Side-chain swaps in a minibinder against a Kribbella ketoacyl synthase domain

The starting design was a helical minibinder of 87 residues, modelled against a beta-ketoacyl synthase N-terminal domain-containing protein from Kribbella. All structures and outcomes described here are model predictions, and none has been tested by experiment.

Target sequence: MKTLAEGRWDGGEPPGVPGFVGSAFNPMVVAAAERCLNQVETEALTGIVLVGDGDRVSAEHVEQAVAEGKRIGPLYFFQSVPNSIAGWIAAKWELRGPVVCVTEGGLEEAALLLDDGDAERVLIVEVDADHAFARMVSGDPV

Starting binder sequence: SLKELLKKIIKQATGDDSDDVEEIAKKAAKLYEAGLRNLANTLIQLYFYKKGISPFFFISKKQYKLKKKQLKRLLKKEGFDPEEFFN

Here is the predicted structure of the unmutated complex.
């Protein structure tokens, strides 16, 4: 496995992402991913592994709605987990590989996707409260 | 309950009031209550794809198959029988 490019977001207000509101989590994921993706040629068979706990601000809204029996719109539910922003990235950059979201073990997941041939490259995005780090990786050719 | 909240979310997004919605909401709630929010969300997104609805972007048939494959693998890793979540 070799690293082809890296991209970081190290705090500050990232550019907004249409359809994702109320927190910086999803915009940070996109900002780091874009910085990484801009350094490499487009490869359609690129998977995404997103590592983290998701948008905690949105998740708290969902949890509060469950506890109180209140209505919440589908947007808050979907943006609360990182699977949605990974899908947005895949659509924008035409990445057609598998999309996997985990809380840890991003390199291990990327290795599985490369080894079983479902991806030629994997974009790994690790995100926490204030930072996002993206890495494009590929398998060895043999 | 979490199942009832998920049913409302799915109905609002799809307009679907069928027994399929009840079944998907039940399965997703089970995963959510186990702390597996990403897996629960993925299961619902696969259902939206089958109904021709994507809340964000169109998902190709190949991407649907790959997402389903990975959900099954992750379910097994977490100790679930993946076939209990699919027909």
């Amino acid at each position: 496995m070799k690293t082809l490019a890296e991209g970081r977001w190290d705090g500050g207000e990232p550019p907004g992402v249409p359809g994702f509101v109320g927190s910086a989590f999803n915009p940070m994921v996109v900002a780091a991913a874009e910085r990484c993706l801009n350094q490499v040629e487009t490869e359609a068979l690129t998977g995404i592994v997103l590592v983290g706990d998701g948008d905690r601000v949105s998740a708290e809204h969902v949890e509060q709605a469950v506890a109180e029996g209140k209505r919440i719109g589908p947007l808050y539910f979907f943006q609360s987990v990182p699977n949605s922003i990974a899908g947005w990235i895949a659509a924008k950059w035409e990445l057609r590989g598998p999309v996997v979201c985990v809380t840890e073990g991003g390199l291990e997941e990327a290795a599985l996707l490369l080894d079983d041939g479902d991806a030629e490259r994997v974009l790994i995005v690790e995100v926490d409260a204030d930072h996002a780090f993206a890495r494009m990786v590929s398998g060895d050719p043999v | 309950s979490l199942k009832e909240l998920l049913k409302k979310i799915i109905k609002q997004a799809t307009g679907d009031d069928s027994d399929d919605v009840e079944e998907i909401a039940k399965k997703a709630a089970k995963l959510y209550e186990a702390g597996l929010r990403n897996l629960a969300n993925t299961l619902i997104q696969l259902y939206f794809y089958k109904k021709g609805i994507s809340p964000f972007f169109f998902i190709s048939k190949k991407q649907y198959k790959l997402k389903k494959k990975q959900l099954k693998r992750l379910l097994k890793k977490e100790g679930f029988d993946p076939e209990e979540f699919f027909n």

The binder's first three helices gathered around a hydrophobic patch formed by target I72, P74, F77 and F78, and the third also made hydrogen bonds to target N83 and S84. The fourth helix ran past target residues 95 to 100 and formed salt bridges with target E109, D116 and D118. Each mutant was made from the running best, initially this design, and compared with it. Swaps always refer to binder positions.

The first mutant combined Q12V, F48M and R73T. Q12 had rested on target P74 and F48 on target F78, while R73 paired with target E109. It ranked far worse and could not be placed reliably on the target. Losing an aromatic contact and a salt bridge together may have been too costly.

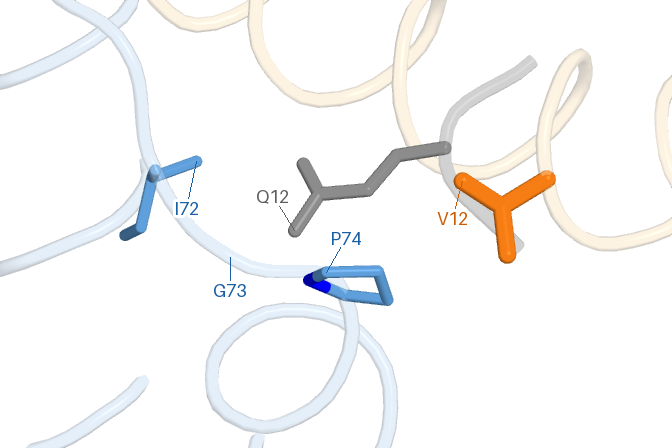
Q12V laid onto the earlier pose near target I72, G73 and P74, with the old side chain gray, the new one orange and target residues blue. The close-ups each come from a single predicted structure, whose polar contacts are dashed; the discussion ignores those that don't recur across predictions.

Next came L5F in the first helix, N41A in the third and I59Q in a loop. L5 had touched target I72, N41 had lain against target F78 and V81 and hydrogen-bonded to N83, and I59 had no stable partner. The mutant came out ahead in the prediction and became the running best. F5 spread across target V62, V66, I72 and F77, A41 sat against target V81 and N83, and Q59 grazed target A91 and R96. Fuller coverage of the hydrophobic patch by the larger ring is a plausible reason, although the swaps were not separated.

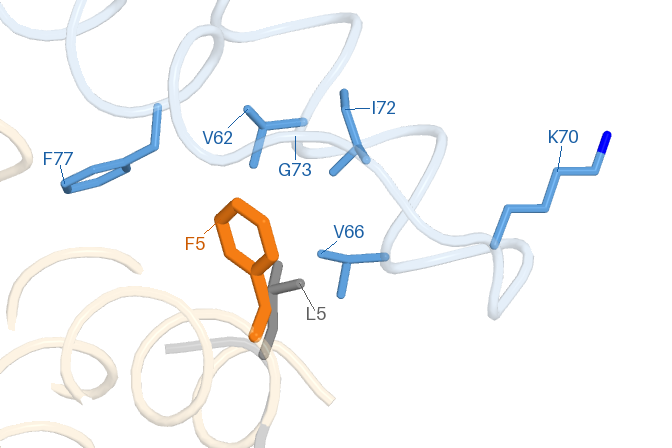
L5F among target V62, V66, I72 and F77.

Q12F, R37V and F57H followed. Q12 and F57 had only brushed the target, at P74 and at N83 and S84 respectively, whereas R37 hydrogen-bonded to the backbone of target D53. The mutant scored about level and was not kept. F12 lay on target P74, while V37 and H57 made only glancing contacts. The R37 bond was evidently dispensable here, perhaps offset by the new ring.

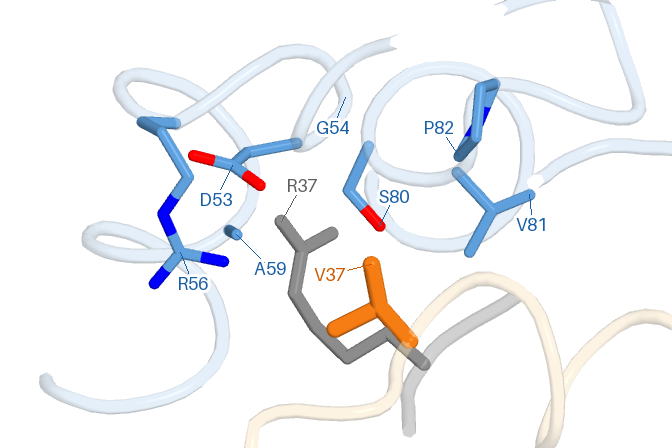
R37V near target D53, R56, S80 and V81.

Another mutant carried I44K, Q63W and R73Y. I44 had leaned on target F77, Q63 had bonded to the backbone of target R96, and R73 had met target E109 and L112. It scored far below the running best, with no dependable pose. A charge beside the aromatic patch, or bulky rings in place of polar contacts, could each have been responsible.

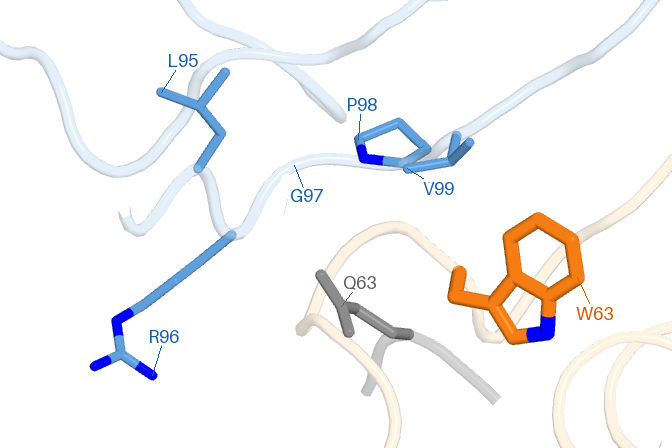
Q63W laid onto the earlier pose beside target L95, R96 and G97.

I44V, K67E and L74I altered the residue against target F77, a lysine bonded to the backbone of target V99, and a leucine skimming target V100 and its neighbours. This mutant was predicted to bind more weakly. E67 kept a backbone bond to V99, but V44 only grazed target F78, and binder Q63 lost its bond to target R96. Shortening residue 44 may have loosened the hydrophobic packing, and the glutamate may have suited a region near target acids poorly.

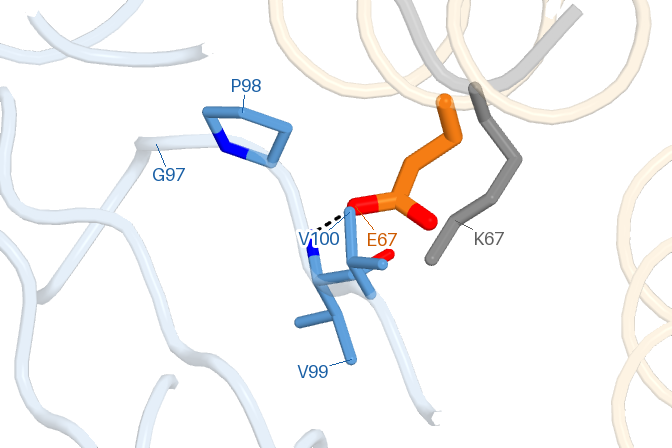
K67E beside target P98, V99 and V100.

F57V, made alone, replaced a loop residue in faint contact with target N83 and S84. The ranking was essentially unchanged, and the swap was not retained. V57 had no lasting partner, suggesting that the ring had contributed little.

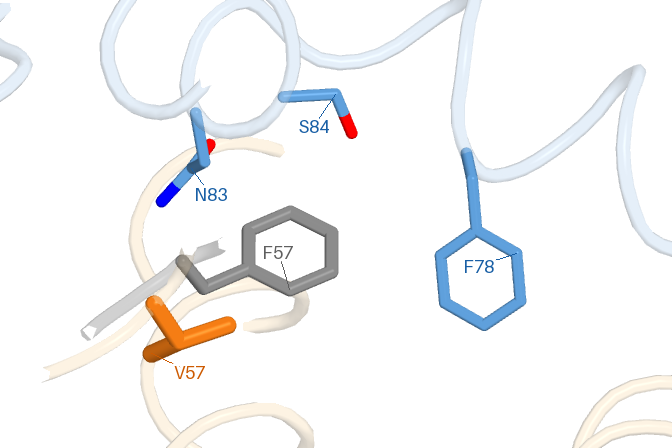
F57V near target F78, N83 and S84.

L2A, R37L and R73Q were then combined. L2 had touched target V66, R37 the backbone of target D53, and R73 target E109 and L112. The mutant fell far behind in the prediction and had no well-defined position on the target. As in the earlier mutants that lost their pose, R73 had been replaced, which cast suspicion on the loss of its salt bridge.

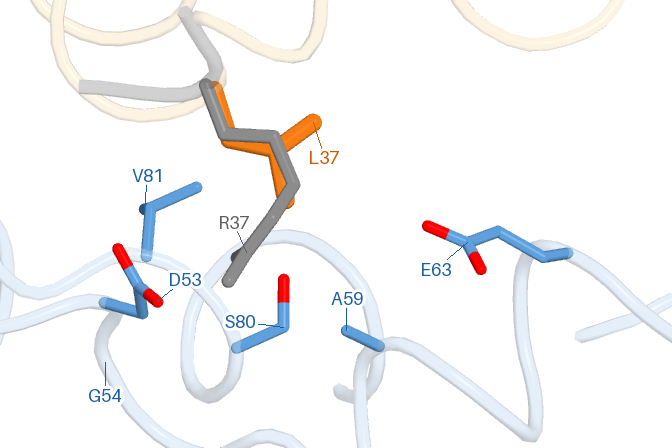
R37L laid onto the earlier pose near target D53, S80 and V81.

F5L, N38L and Q59M changed the ring on the hydrophobic patch, an asparagine hydrogen-bonded to target N83 and C101, and a glutamine lightly touching target A91 and R96. The result ranked far worse. Of the ring's partners, L5 retained only I72. L38 lay against target D53, P82, C101 and V102 without hydrogen bonds, and M59 found no regular partner. Both thinner packing and lost polar contacts probably mattered.

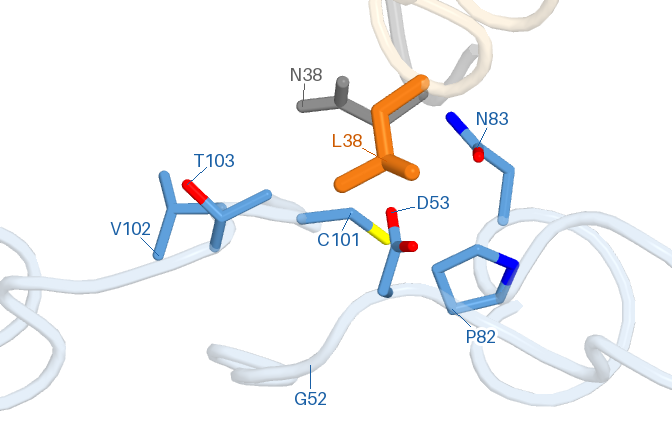
N38L among target D53, P82, N83 and C101.

In the mutant carrying L2M, Y32R and R37H, L2 had contacted target V66, Y32 had lain on target F77 and bonded to E63, and R37 had bonded to target D53. Predicted binding was much weaker. R32 formed a salt bridge with E63 but left F77, while M2 and H37 made only marginal contacts. The new charge pair apparently could not repay the lost packing and hydrogen bonding.

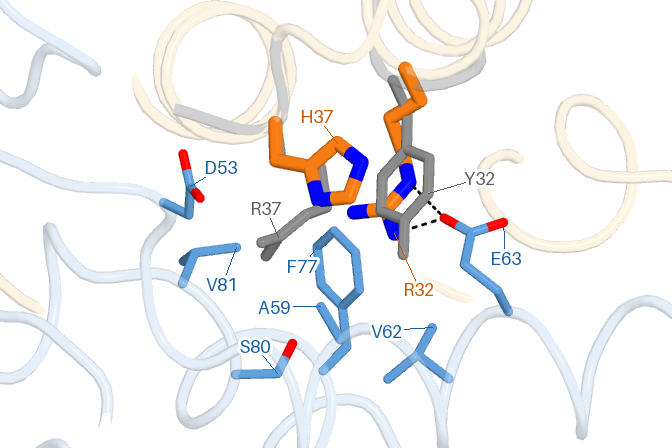
Y32R and R37H near target D53, E63, F77 and V81.

S1E, L6W and Q12H all lay at or within the first helix. S1 had grazed target V66, L6 had rested on target F77, and Q12 had brushed target P74. The mutant scored far below the running best. E1 made no persistent contact, W6 stayed on F77 and H12 met P74, but binder I9 came away from target F77 and F78. The bulky tryptophan may have pushed its neighbour off the patch.

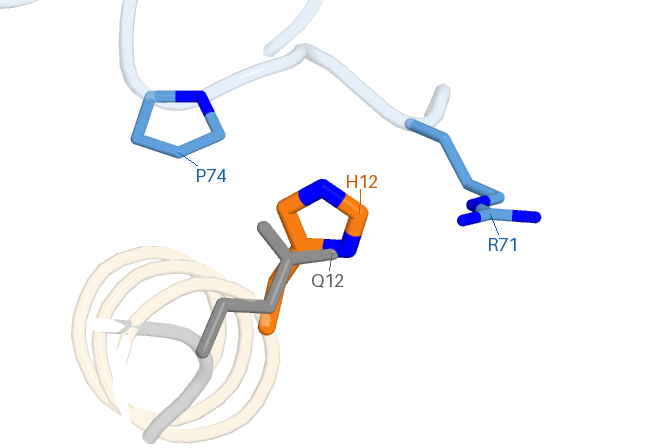
Q12H beside target R71 and P74.

F5L was next joined by R37Q and F57Y. F5 had covered target V62, V66, I72 and F77, R37 had bonded to target D53, and F57 had skimmed target N83 and S84. This mutant ranked far worse, and its placement was uncertain. Because changes at 37 and 57 had been tolerated together before, the missing ring at 5 was the likeliest cause.

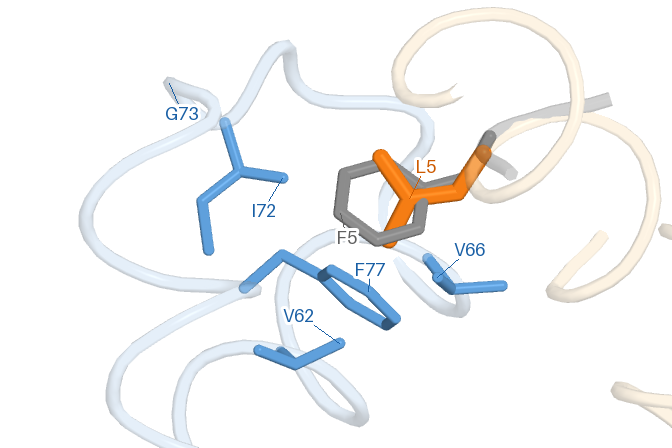
F5L near target V62, V66, I72 and F77.

L6R, A41K and F56W replaced residues lying against target F77, against target V81 and N83, and against target G87 and W88, respectively. The mutant came out far behind in the prediction, without a credible pose. Long charged side chains at 6 and 41 would be hard to bury on this largely nonpolar surface, although the enlarged loop residue may also have interfered.

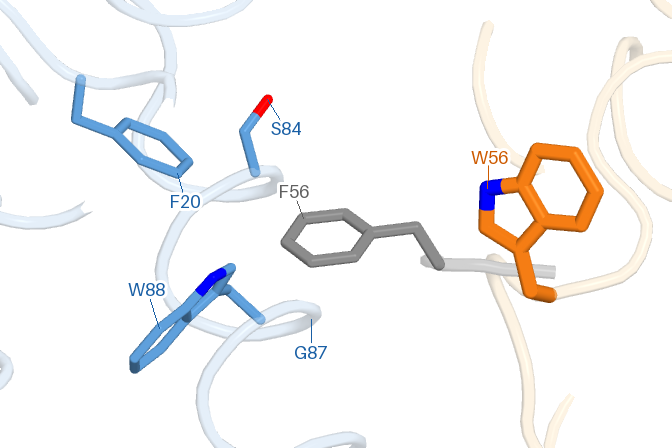
F56W laid onto the earlier pose among target F20, S84, G87 and W88.

L2A reappeared with Q12E and S60D. L2 had contacted target V66, Q12 had just reached target P74, and the loop residue S60 had no consistent partner. The mutant was predicted to bind more tightly, and all three swaps were carried forward. E12 lay on P74 and formed a salt bridge with target R71, D60 paired with target R96, and A2 only grazed V66. Matching acids to arginines at the rim probably helped, though no swap was tested alone.

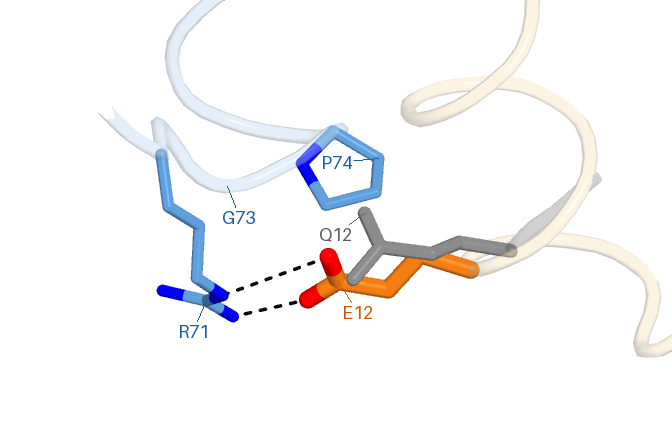
Q12E beside target R71, G73 and P74.

The following mutant combined F5L, Q59N and L66R. F5 still covered its patch, Q59 now hydrogen-bonded to target R96 and the backbone of target A90 and L95, and L66 lay along target G97, P98 and D118. It scored far below the new running best. L5 kept only target V66 and I72, N59 lost steady hold of the target, and R66 touched D118 without forming a salt bridge. Each swap shed contacts, and the shorter amide probably could not reach the backbone.

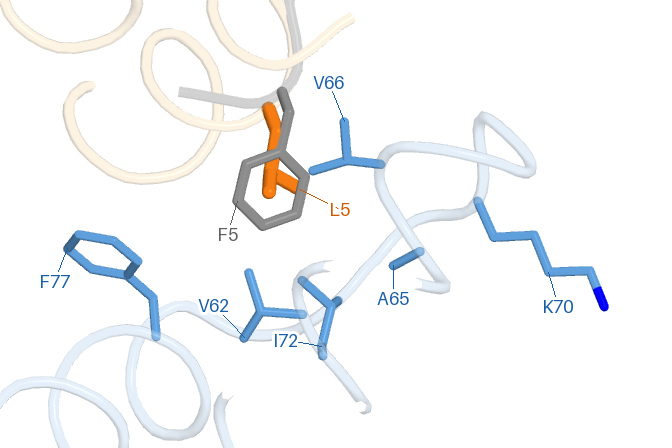
F5L among target V62, V66, I72 and F77.

Q45K changed a third-helix residue that lay on target F78 and hydrogen-bonded to target N83 and S84. It ranked worse. K45 kept F78 and S84 but lost the bond to N83, and binder Q59 gave up some of its hold on target L95 and R96. A neutral amide, able both to donate and to accept hydrogen bonds, seems to suit this site better than a charged amine.

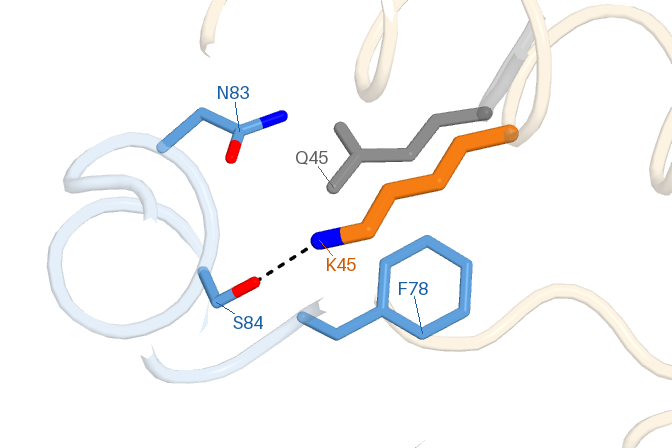
Q45K beside target F78, N83 and S84.

T42V, in the same helix, exchanged a hydroxyl for a methyl group on a residue that by then only brushed target N83. The mutant scored above the running best and replaced it. V42 settled against N83, while binder I9 gained contact with target F78 and binder N38 with target V81. The hydroxyl no longer bonded to the target, so a nonpolar group of similar shape was probably easier to bury.

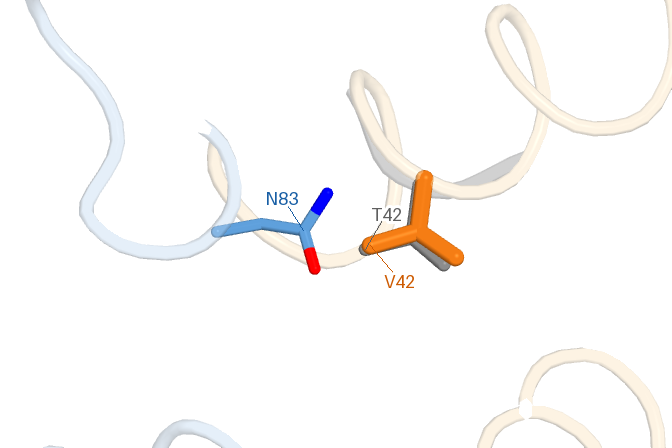
T42V beside target N83.

R37M, K69G and K77R came next. R37 had bonded to the backbone of target D53 and S80, despite the nearby positive charge of target R56, and K69 and K77 had paired with target D118 and E109, respectively. The mutant ranked far worse and yielded no trustworthy pose. Glycine would both remove a salt bridge and destabilize the fourth helix, which may have compounded the lost backbone bonds.

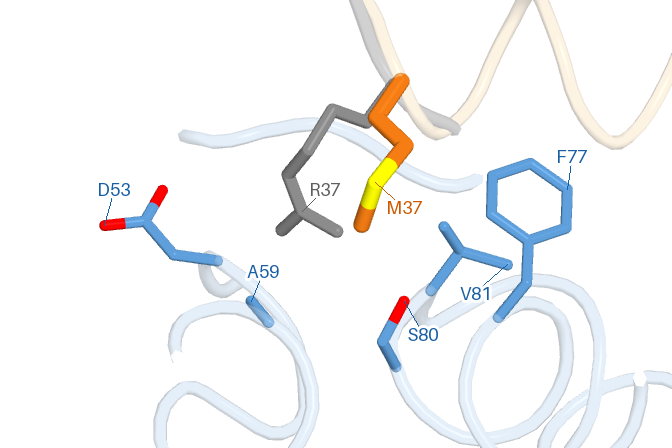
R37M laid onto the earlier pose near target D53, S80 and V81.

A13T enlarged a first-helix residue resting on target P74. The mutant came out about even in the prediction and was set aside. T13 touched target P74 and F78 only lightly, and binder Q45 slipped off F78, so the added bulk seemed to bring no useful packing.

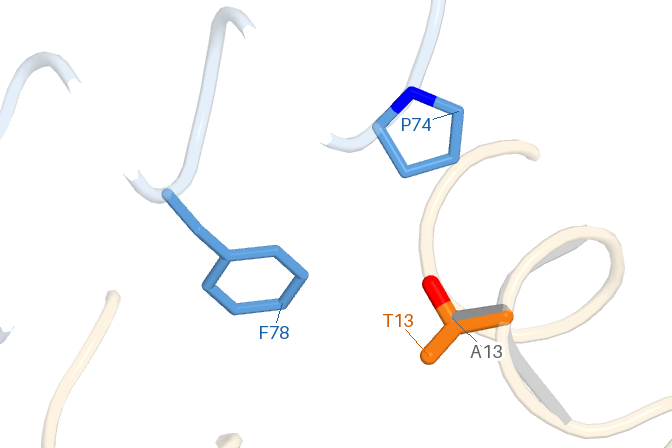
A13T near target P74 and F78.

K67I replaced the fourth-helix lysine that hydrogen-bonded to target N83 and the backbone of V99. It ranked about the same and was not adopted. I67 lay against target P98 and V99, and binder Q63 gained a bond to the backbone of target G97. These contacts may have balanced the lost bonds.

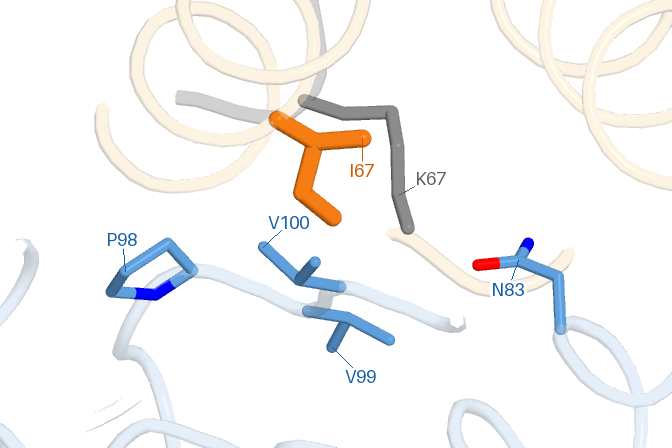
K67I among target N83, P98, V99 and V100.

The best design overall was therefore the T42V mutant, which also carried L2A, L5F, Q12E, N41A, I59Q and S60D. It ranked far better than the starting design, and its interface was predicted with confidence.

Final binder sequence: SAKEFLKKIIKEATGDDSDDVEEIAKKAAKLYEAGLRNLAAVLIQLYFYKKGISPFFFQDKKQYKLKKKQLKRLLKKEGFDPEEFFN

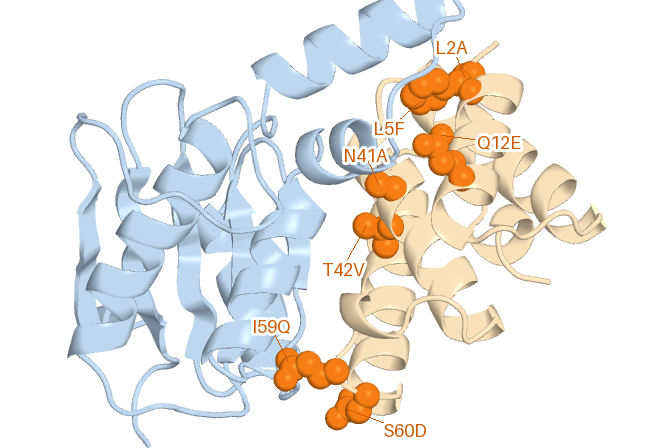
The final complex, with the target pale blue, the binder pale orange and side chains that differ from the start as orange spheres.

For this target, the predictions favored close nonpolar coverage of the patch from V62 and V66 to F77 and F78. Binder F5 supplied an aromatic ring there, supported by L6, I9, Y32, I44 and F48, with compact A41 and V42 beside target V81 and N83. They also favored amides at binder positions 38, 45 and 59, for target N83 and the backbone near A90 and L95. At the rim, the preferred design set acids at 12 and 60 against target R71 and R96, and bases at 69, 73 and 77 against target D118 and E109. Binder positions 13, 57 and 67 tolerated the single swaps tried, and the need for arginine at 37 remained uncertain.

The predictions argued against lysine at 45 and hydroxyl-bearing threonine at 42, both shown by single-swap comparisons. On evidence from combined swaps only, they also disfavored shrinking F5, replacing R73, and putting charged side chains at 6, 32, 41 or 44, where the binder met the hydrophobic patch.